# A nanobody against a probable antidote protein from the Telluria group

The target is a probable addiction module antidote protein from bacteria of the Telluria group. The site is largely helical, with exposed hydrophobic side chains next to a run of acidic ones. Every structure and effect described here comes from computational prediction, not from measurement.

Target sequence: MTVKTQTSQPHDEVVADMLRSDPEFRAAMINEVMLDGDHADMLILLRQLTLAEGGMKVIAERTGLNETALYRLMSAKGNPSLKNFSKLLDSLNLQLAVVAKRETVAA

Starting nanobody: QVQLQESGGGLVQPGGSLRLSCAASGRIGSRSFMSWFRQAPGKEREFVAVARWRRSSAFYADSVQGRFTVSRDDAKNTVYLQMNSLKPEDTAVYYCAILNIDEDGYSDLYWGQGTQVTVSA

Numbering runs sequentially along each chain and follows no antibody scheme.

In the starting complex, framework residues Phe37, Phe47 and Trp111, together with Val50 of CDR2 and Leu109 of CDR3, cover the target's Val14, Met18, Phe25 and Ala28. CDR1 and CDR2 face the acidic stretch, where the binder's Arg31 pairs with target Asp41 and its Arg55 with target Asp36. CDR3 also reaches across to the target's Ile44 and Gln48. Each variant is made from the best design so far and compared with it.

## CDR1 and the CDR3 loop

The first variant combines F33L and M34V in CDR1 with Y106R in CDR3, and is expected to reduce affinity. The binder's Phe33 lies against target Met29, Glu32 and Val33. Leucine keeps the methionine and valine but no longer reaches the glutamate, and the nanobody shifts. Binder position 34 has no stable contact either way, while Arg106 loses the tyrosine's light touch on target Asp12. Thinner packing at position 33 may contribute, but the mutations cannot be separated, and none is kept.

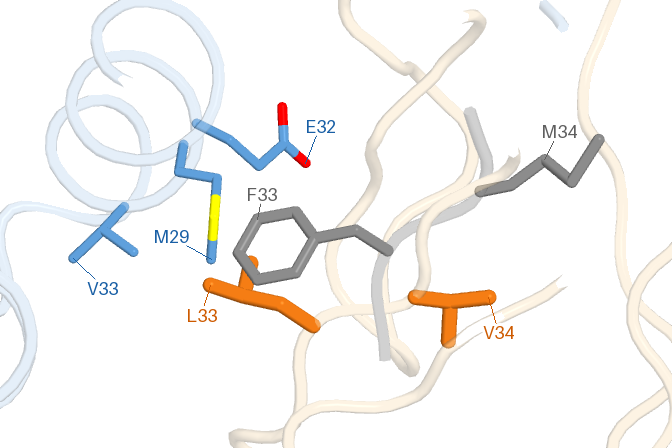
F33L and M34V near target Met29, Glu32 and Val33, with old side chains in gray, new ones in orange and target residues in blue. These views use one predicted model apiece and draw its polar contacts as dashes; the text goes by what most predictions agree on, which may be fewer bonds.

Within CDR3, L99M, N100W and G105Y together leave predicted affinity about where it was. Leu99 only grazes target Phe25, whereas Met99 settles against target Met29 and Gln48. The backbone hydrogen bond to that glutamine passes from binder position 105 to the previously unengaged position 100, and Tyr105 finds no partner. The pose moves and contacts are exchanged with no evident net benefit, so the starting design stays.

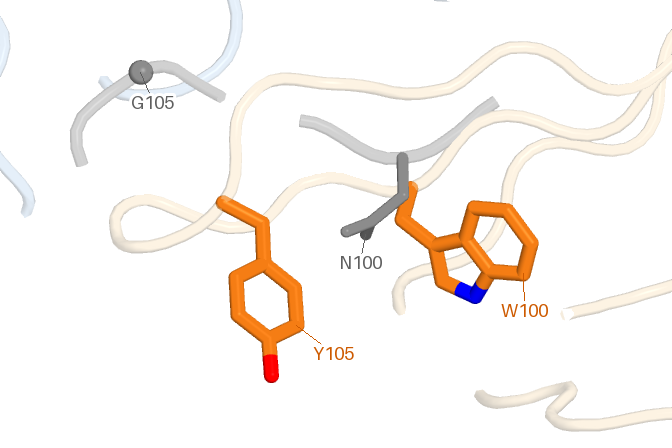
G105Y and N100W, with the old binder superimposed on the new pose.

G105N alone is also expected to make little difference to affinity. The asparagine gives up glycine's backbone hydrogen bond to target Gln48 and, in a shifted pose, rests on target Ile44. One modest interaction may simply be replacing another.

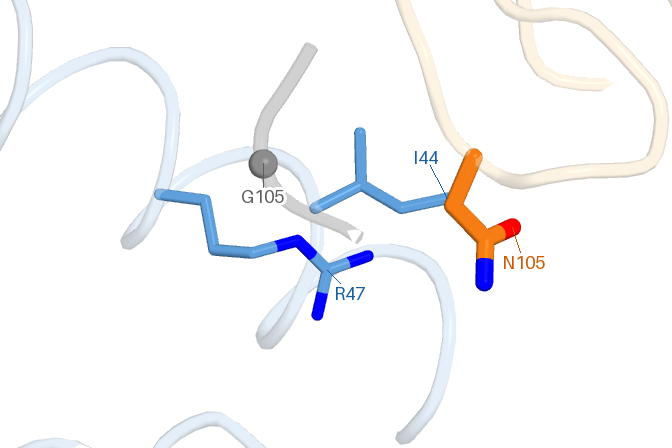
G105N beside target Ile44 and Arg47, with the old binder superimposed on the new pose.

## CDR2 and the helical face

With S57Y in CDR2, predicted affinity is essentially unchanged. Ser57 hydrogen bonds to target Glu32, while the larger tyrosine leans on target Leu35, and the binder's Arg52 picks up a salt bridge to that glutamate. Position 57 seems able to use either a polar or a hydrophobic neighbor.

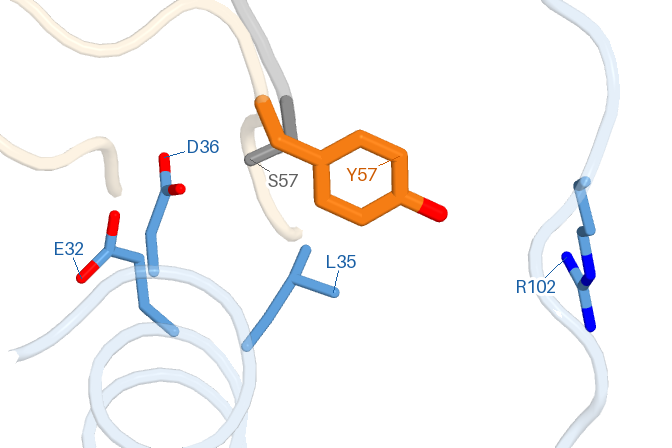
S57Y with target Glu32, Leu35 and Asp36.

A variant carrying V50R and A58S in CDR2 and S107K in CDR3 is expected to reduce affinity sharply. Beforehand, Val50 sits on target Ala28, Ser107 sits on target Val15, and Ala58 just brushes target Glu32. Afterward the nanobody cannot be placed reliably, so there are no new contacts to read. My inference is that long, charged side chains fit badly where small ones meet hydrophobic surface, although no single mutation can be blamed. The starting design remains the best so far.

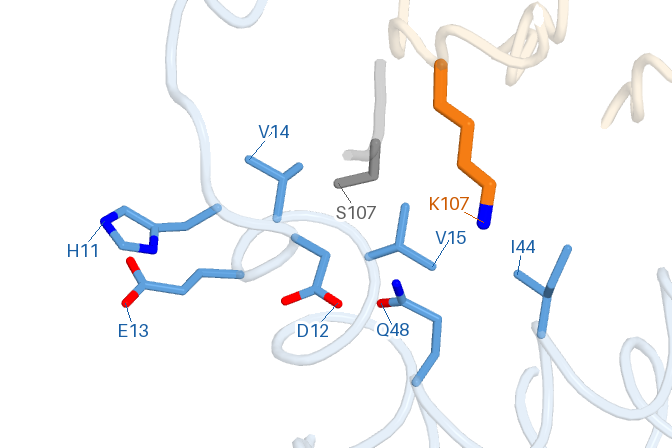
S107K among target residues including Asp12, Val15 and Gln48, with the variant laid onto the earlier design's pose.

## Around binder positions 105, 106 and 33

Y106T in CDR3 has no appreciable effect on predicted affinity. The tyrosine only skims target Asp12 and the threonine makes no lasting contact, so the ring appears to contribute little in this pose.

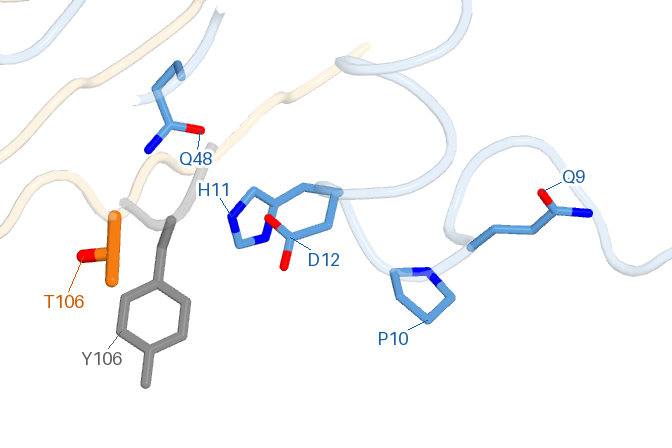
Y106T near target Gln9, Pro10, His11, Asp12 and Gln48.

Next door, G105T is likewise expected to leave affinity much the same. The backbone hydrogen bond to target Gln48 goes, and threonine offers nothing in its place. Elsewhere, the binder's Arg52 and Arg55 gain salt bridges to target Glu32 and Asp41 respectively, while its Phe33 comes off target Glu32 and its Leu109 off target Val14. These gains and losses may roughly cancel.

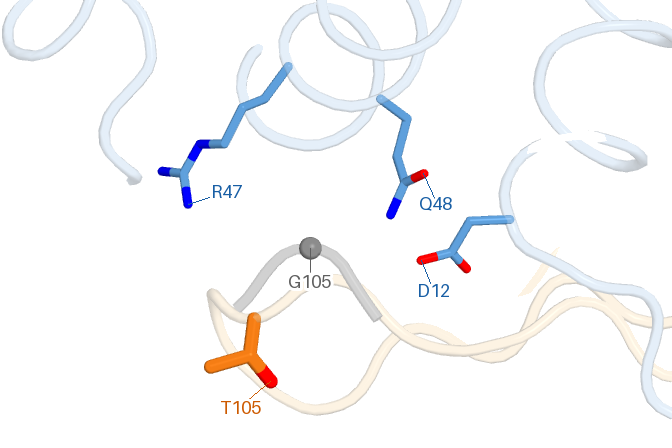
G105T with target Asp12, Arg47 and Gln48.

Combining F33Y and S35K in CDR1 with Y110V in CDR3 is expected to reduce affinity. The mutations alter the ring that covers target Met29, Glu32 and Val33, a serine at the edge of target Phe25, and a tyrosine resting on target Thr7. The resulting pose is too uncertain to interpret. A lysine pushed toward the hydrophobic patch is a plausible liability, but either of the other mutations could be responsible. All three are dropped.

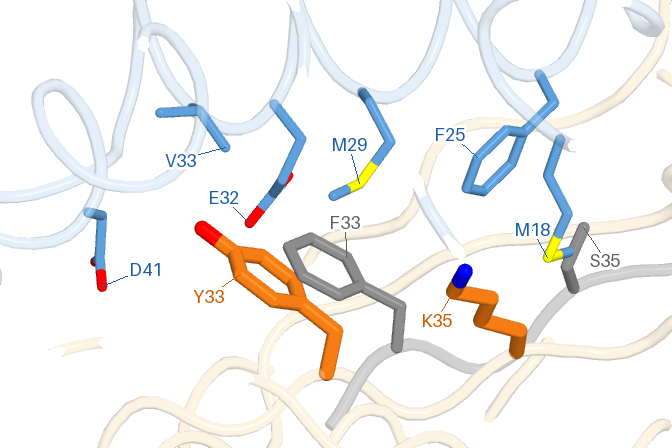
F33Y and S35K among target Met18, Phe25, Met29, Glu32, Val33 and Asp41.

The CDR3 mutations G105R, Y106E and D108S come out about even in predicted affinity. Arg105 loses the backbone bond to target Gln48, which accepts the binder's Ser107 as a hydrogen-bond partner as the pose shifts. Binder positions 106 and 108 swap faint contacts with target Asp12 and Thr7 for equally faint ones with His11 and Val15. Such loose engagement may be why this stretch tolerates so much rearrangement of charge.

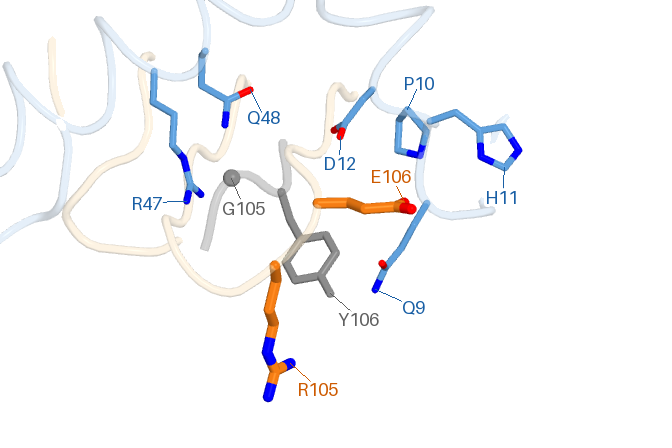
Y106E and G105R near target His11, Asp12, Arg47 and Gln48.

F33W in CDR1, with A51R and S57W in CDR2, is expected neither to enhance nor to reduce affinity noticeably. Trp33 covers the same target residues as phenylalanine did. Arg51 loses alanine's marginal contact with target Glu32, and Trp57 trades serine's hydrogen bond to that residue for packing against target Leu35 and Asp36. There is evidently room for larger rings, but bulk brings no clear return in this combination.

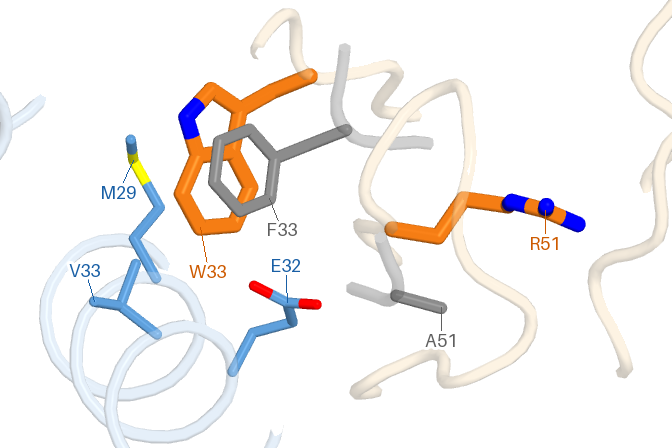
F33W and A51R with target Met29, Glu32 and Val33.

For Y106N, predicted affinity again holds level. The asparagine has no persistent contact where tyrosine grazed target Asp12, but the pose adjusts so that the binder's Ser107 and Asp108 hydrogen bond to target Asp12 and His11. The bond from binder Gly105 to target Gln48 is lost, perhaps offsetting them. The starting design is still the best so far.

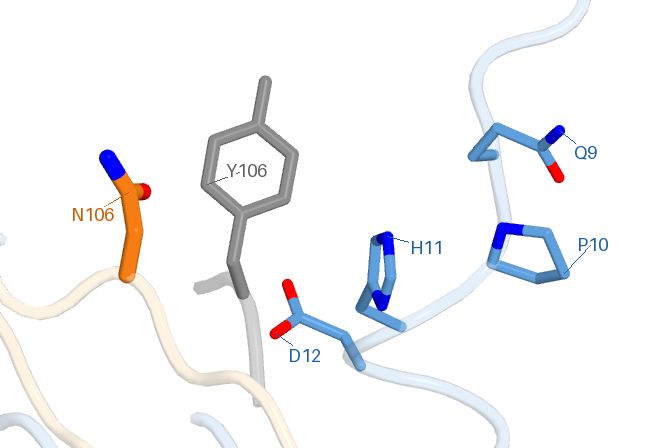
Y106N beside target Gln9, Pro10, His11 and Asp12.

## The acidic stretch facing CDR1 and CDR2

F33R, on its own in CDR1, is expected to enhance affinity. Arginine still lies along target Met29 and Glu32 and, although it lets go of target Val33, it forms salt bridges to the target's Glu32 and Asp41. The pose shifts, with the binder's Arg52 leaving target Glu32 and the backbone bond of its Gly105 moving from target Gln48 to Arg47.

The likely reason for the gain is that arginine suits both features of this spot: its aliphatic stem supplies some packing, and its charged tip engages carboxylates that an aromatic ring cannot pair with. This variant becomes the best design so far.

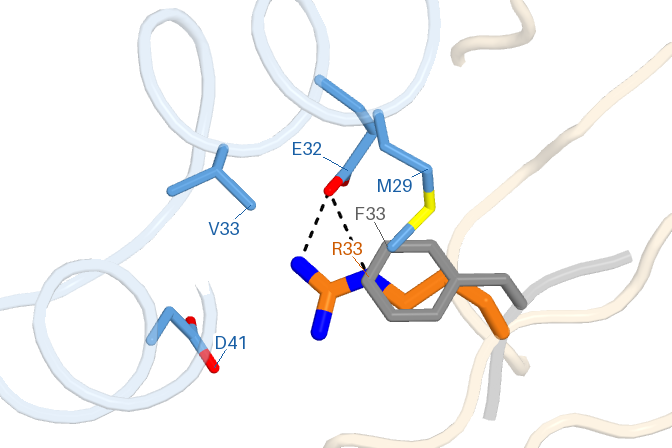
F33R with target Met29, Glu32, Val33 and Asp41.

On that background, R33Q, R52N and the CDR3 mutation D102E are expected to reduce affinity greatly. Arg33 had been bridging to target Glu32 and Asp41, and Arg52 of CDR2 to target Asp41, while the binder's Asp102 had no regular partner. No dependable pose emerges for the variant. Removing positive charge opposite the acidic stretch is the natural explanation, though the share of each mutation is unknown. The F33R design is retained.

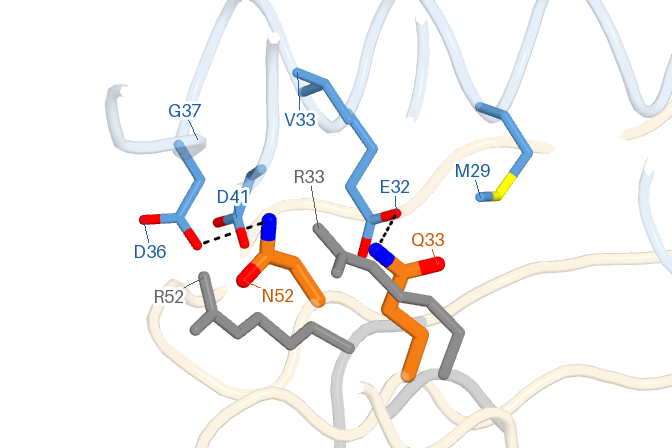
R33Q and R52N near target Met29, Glu32, Asp36 and Asp41.

R52K and S57T in CDR2, together with I101T in CDR3, are expected to enhance affinity. Lys52 preserves arginine's salt bridge to target Asp41. Ser57 has no stable contact in the F33R design, whereas threonine, with its extra methyl group, meets target Leu35. Thr101 retains only a trace of isoleucine's packing on target Ile44. The new leucine contact may help, but tyrosine and tryptophan at position 57 reached the same residue without a gain, so the contacts do not fully explain the result. All three mutations are carried forward with F33R.

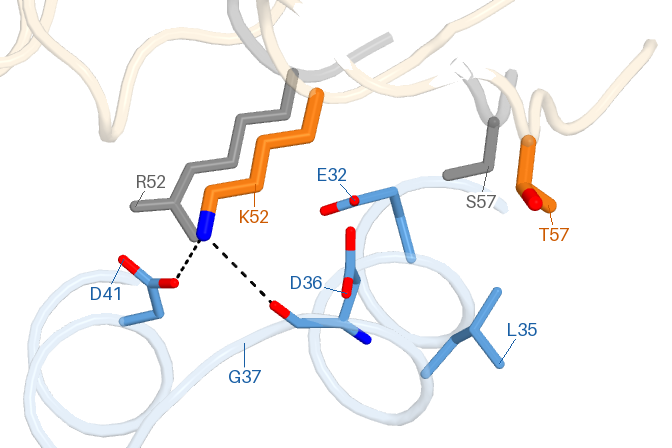
R52K and S57T with target Glu32, Leu35, Asp36, Gly37 and Asp41.

Adding R55Y in CDR2 leaves predicted affinity about the same. The salt bridge to target Asp36 disappears and the tyrosine stays unengaged, but the binder's Ser56 and Thr57 take up contacts with that aspartate, and Ser56 also hydrogen bonds to target Glu32. These neighbors may compensate for the missing charge. Arg55 stays.

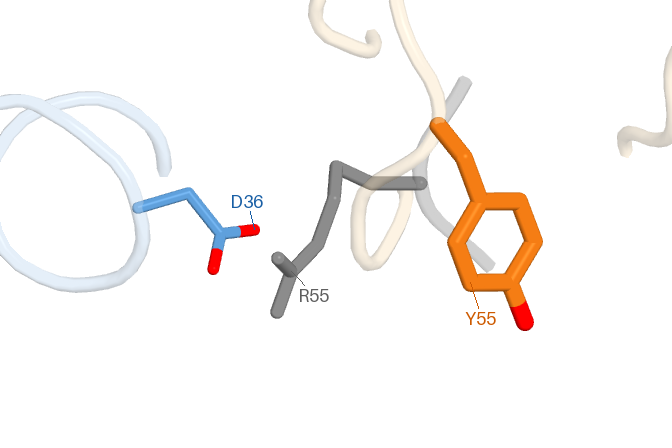
R55Y beside target Asp36.

## The hydrophobic patch at the base of CDR3

L109M is expected to have little effect on affinity. Methionine rests on target Val14 and Met18 just as leucine does, which suggests that either medium-sized hydrophobic side chain will serve. The leucine is kept.

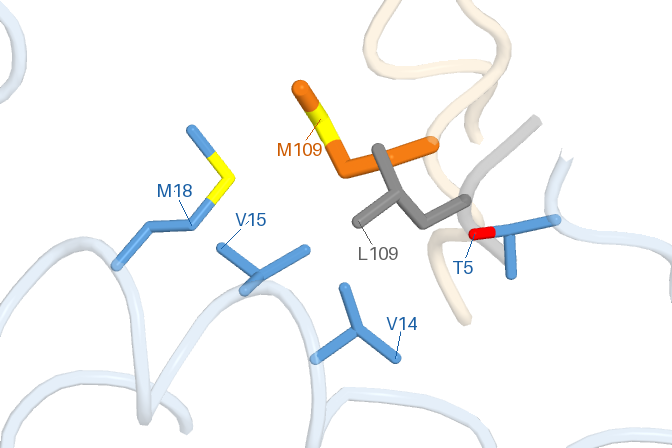
L109M with target Thr5, Val14, Val15 and Met18.

## The interface as a whole

The best design overall carries F33R, R52K, S57T and I101T. It is expected to enhance affinity greatly over the starting nanobody, although its modelled interface is only moderately certain.

Final nanobody: QVQLQESGGGLVQPGGSLRLSCAASGRIGSRSRMSWFRQAPGKEREFVAVAKWRRSTAFYADSVQGRFTVSRDDAKNTVYLQMNSLKPEDTAVYYCAILNTDEDGYSDLYWGQGTQVTVSA

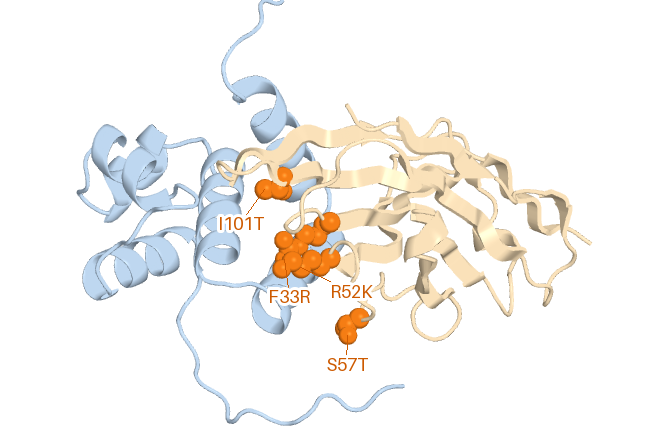
The whole final complex, with the target in pale blue, the binder in pale orange and the side chains that differ from the start as orange spheres.

The predictions favor positive charge opposite the target's Glu32 and Asp41. Arginine at binder position 33 is the clearest case, being the only gain traced to a single mutation. It is flanked by Arg31, which pairs with target Asp38 and Asp41, and by position 52, where lysine or arginine reaches target Asp41. The charge at binder position 55 appears dispensable.

Beside these charges, the favored design keeps a hydrophobic surface. The binder's Phe37, Phe47, Val50, Leu109 and Trp111 cover target Val14, Met18, Phe25 and Ala28, while its Thr57 and Phe59 meet target Leu35. These binder aromatics are never varied, so their importance is inferred from contacts alone. Binder position 109 accepts leucine or methionine, and positions 105 and 106 tolerate varied side chains, at least in the starting design.

The warnings all come from combined mutations and are correspondingly tentative. The predictions disfavor neutralizing binder positions 33 and 52 together, and they favor keeping positions 35, 50 and 107 small and uncharged, with no lysine or arginine pressed against the target's hydrophobic face.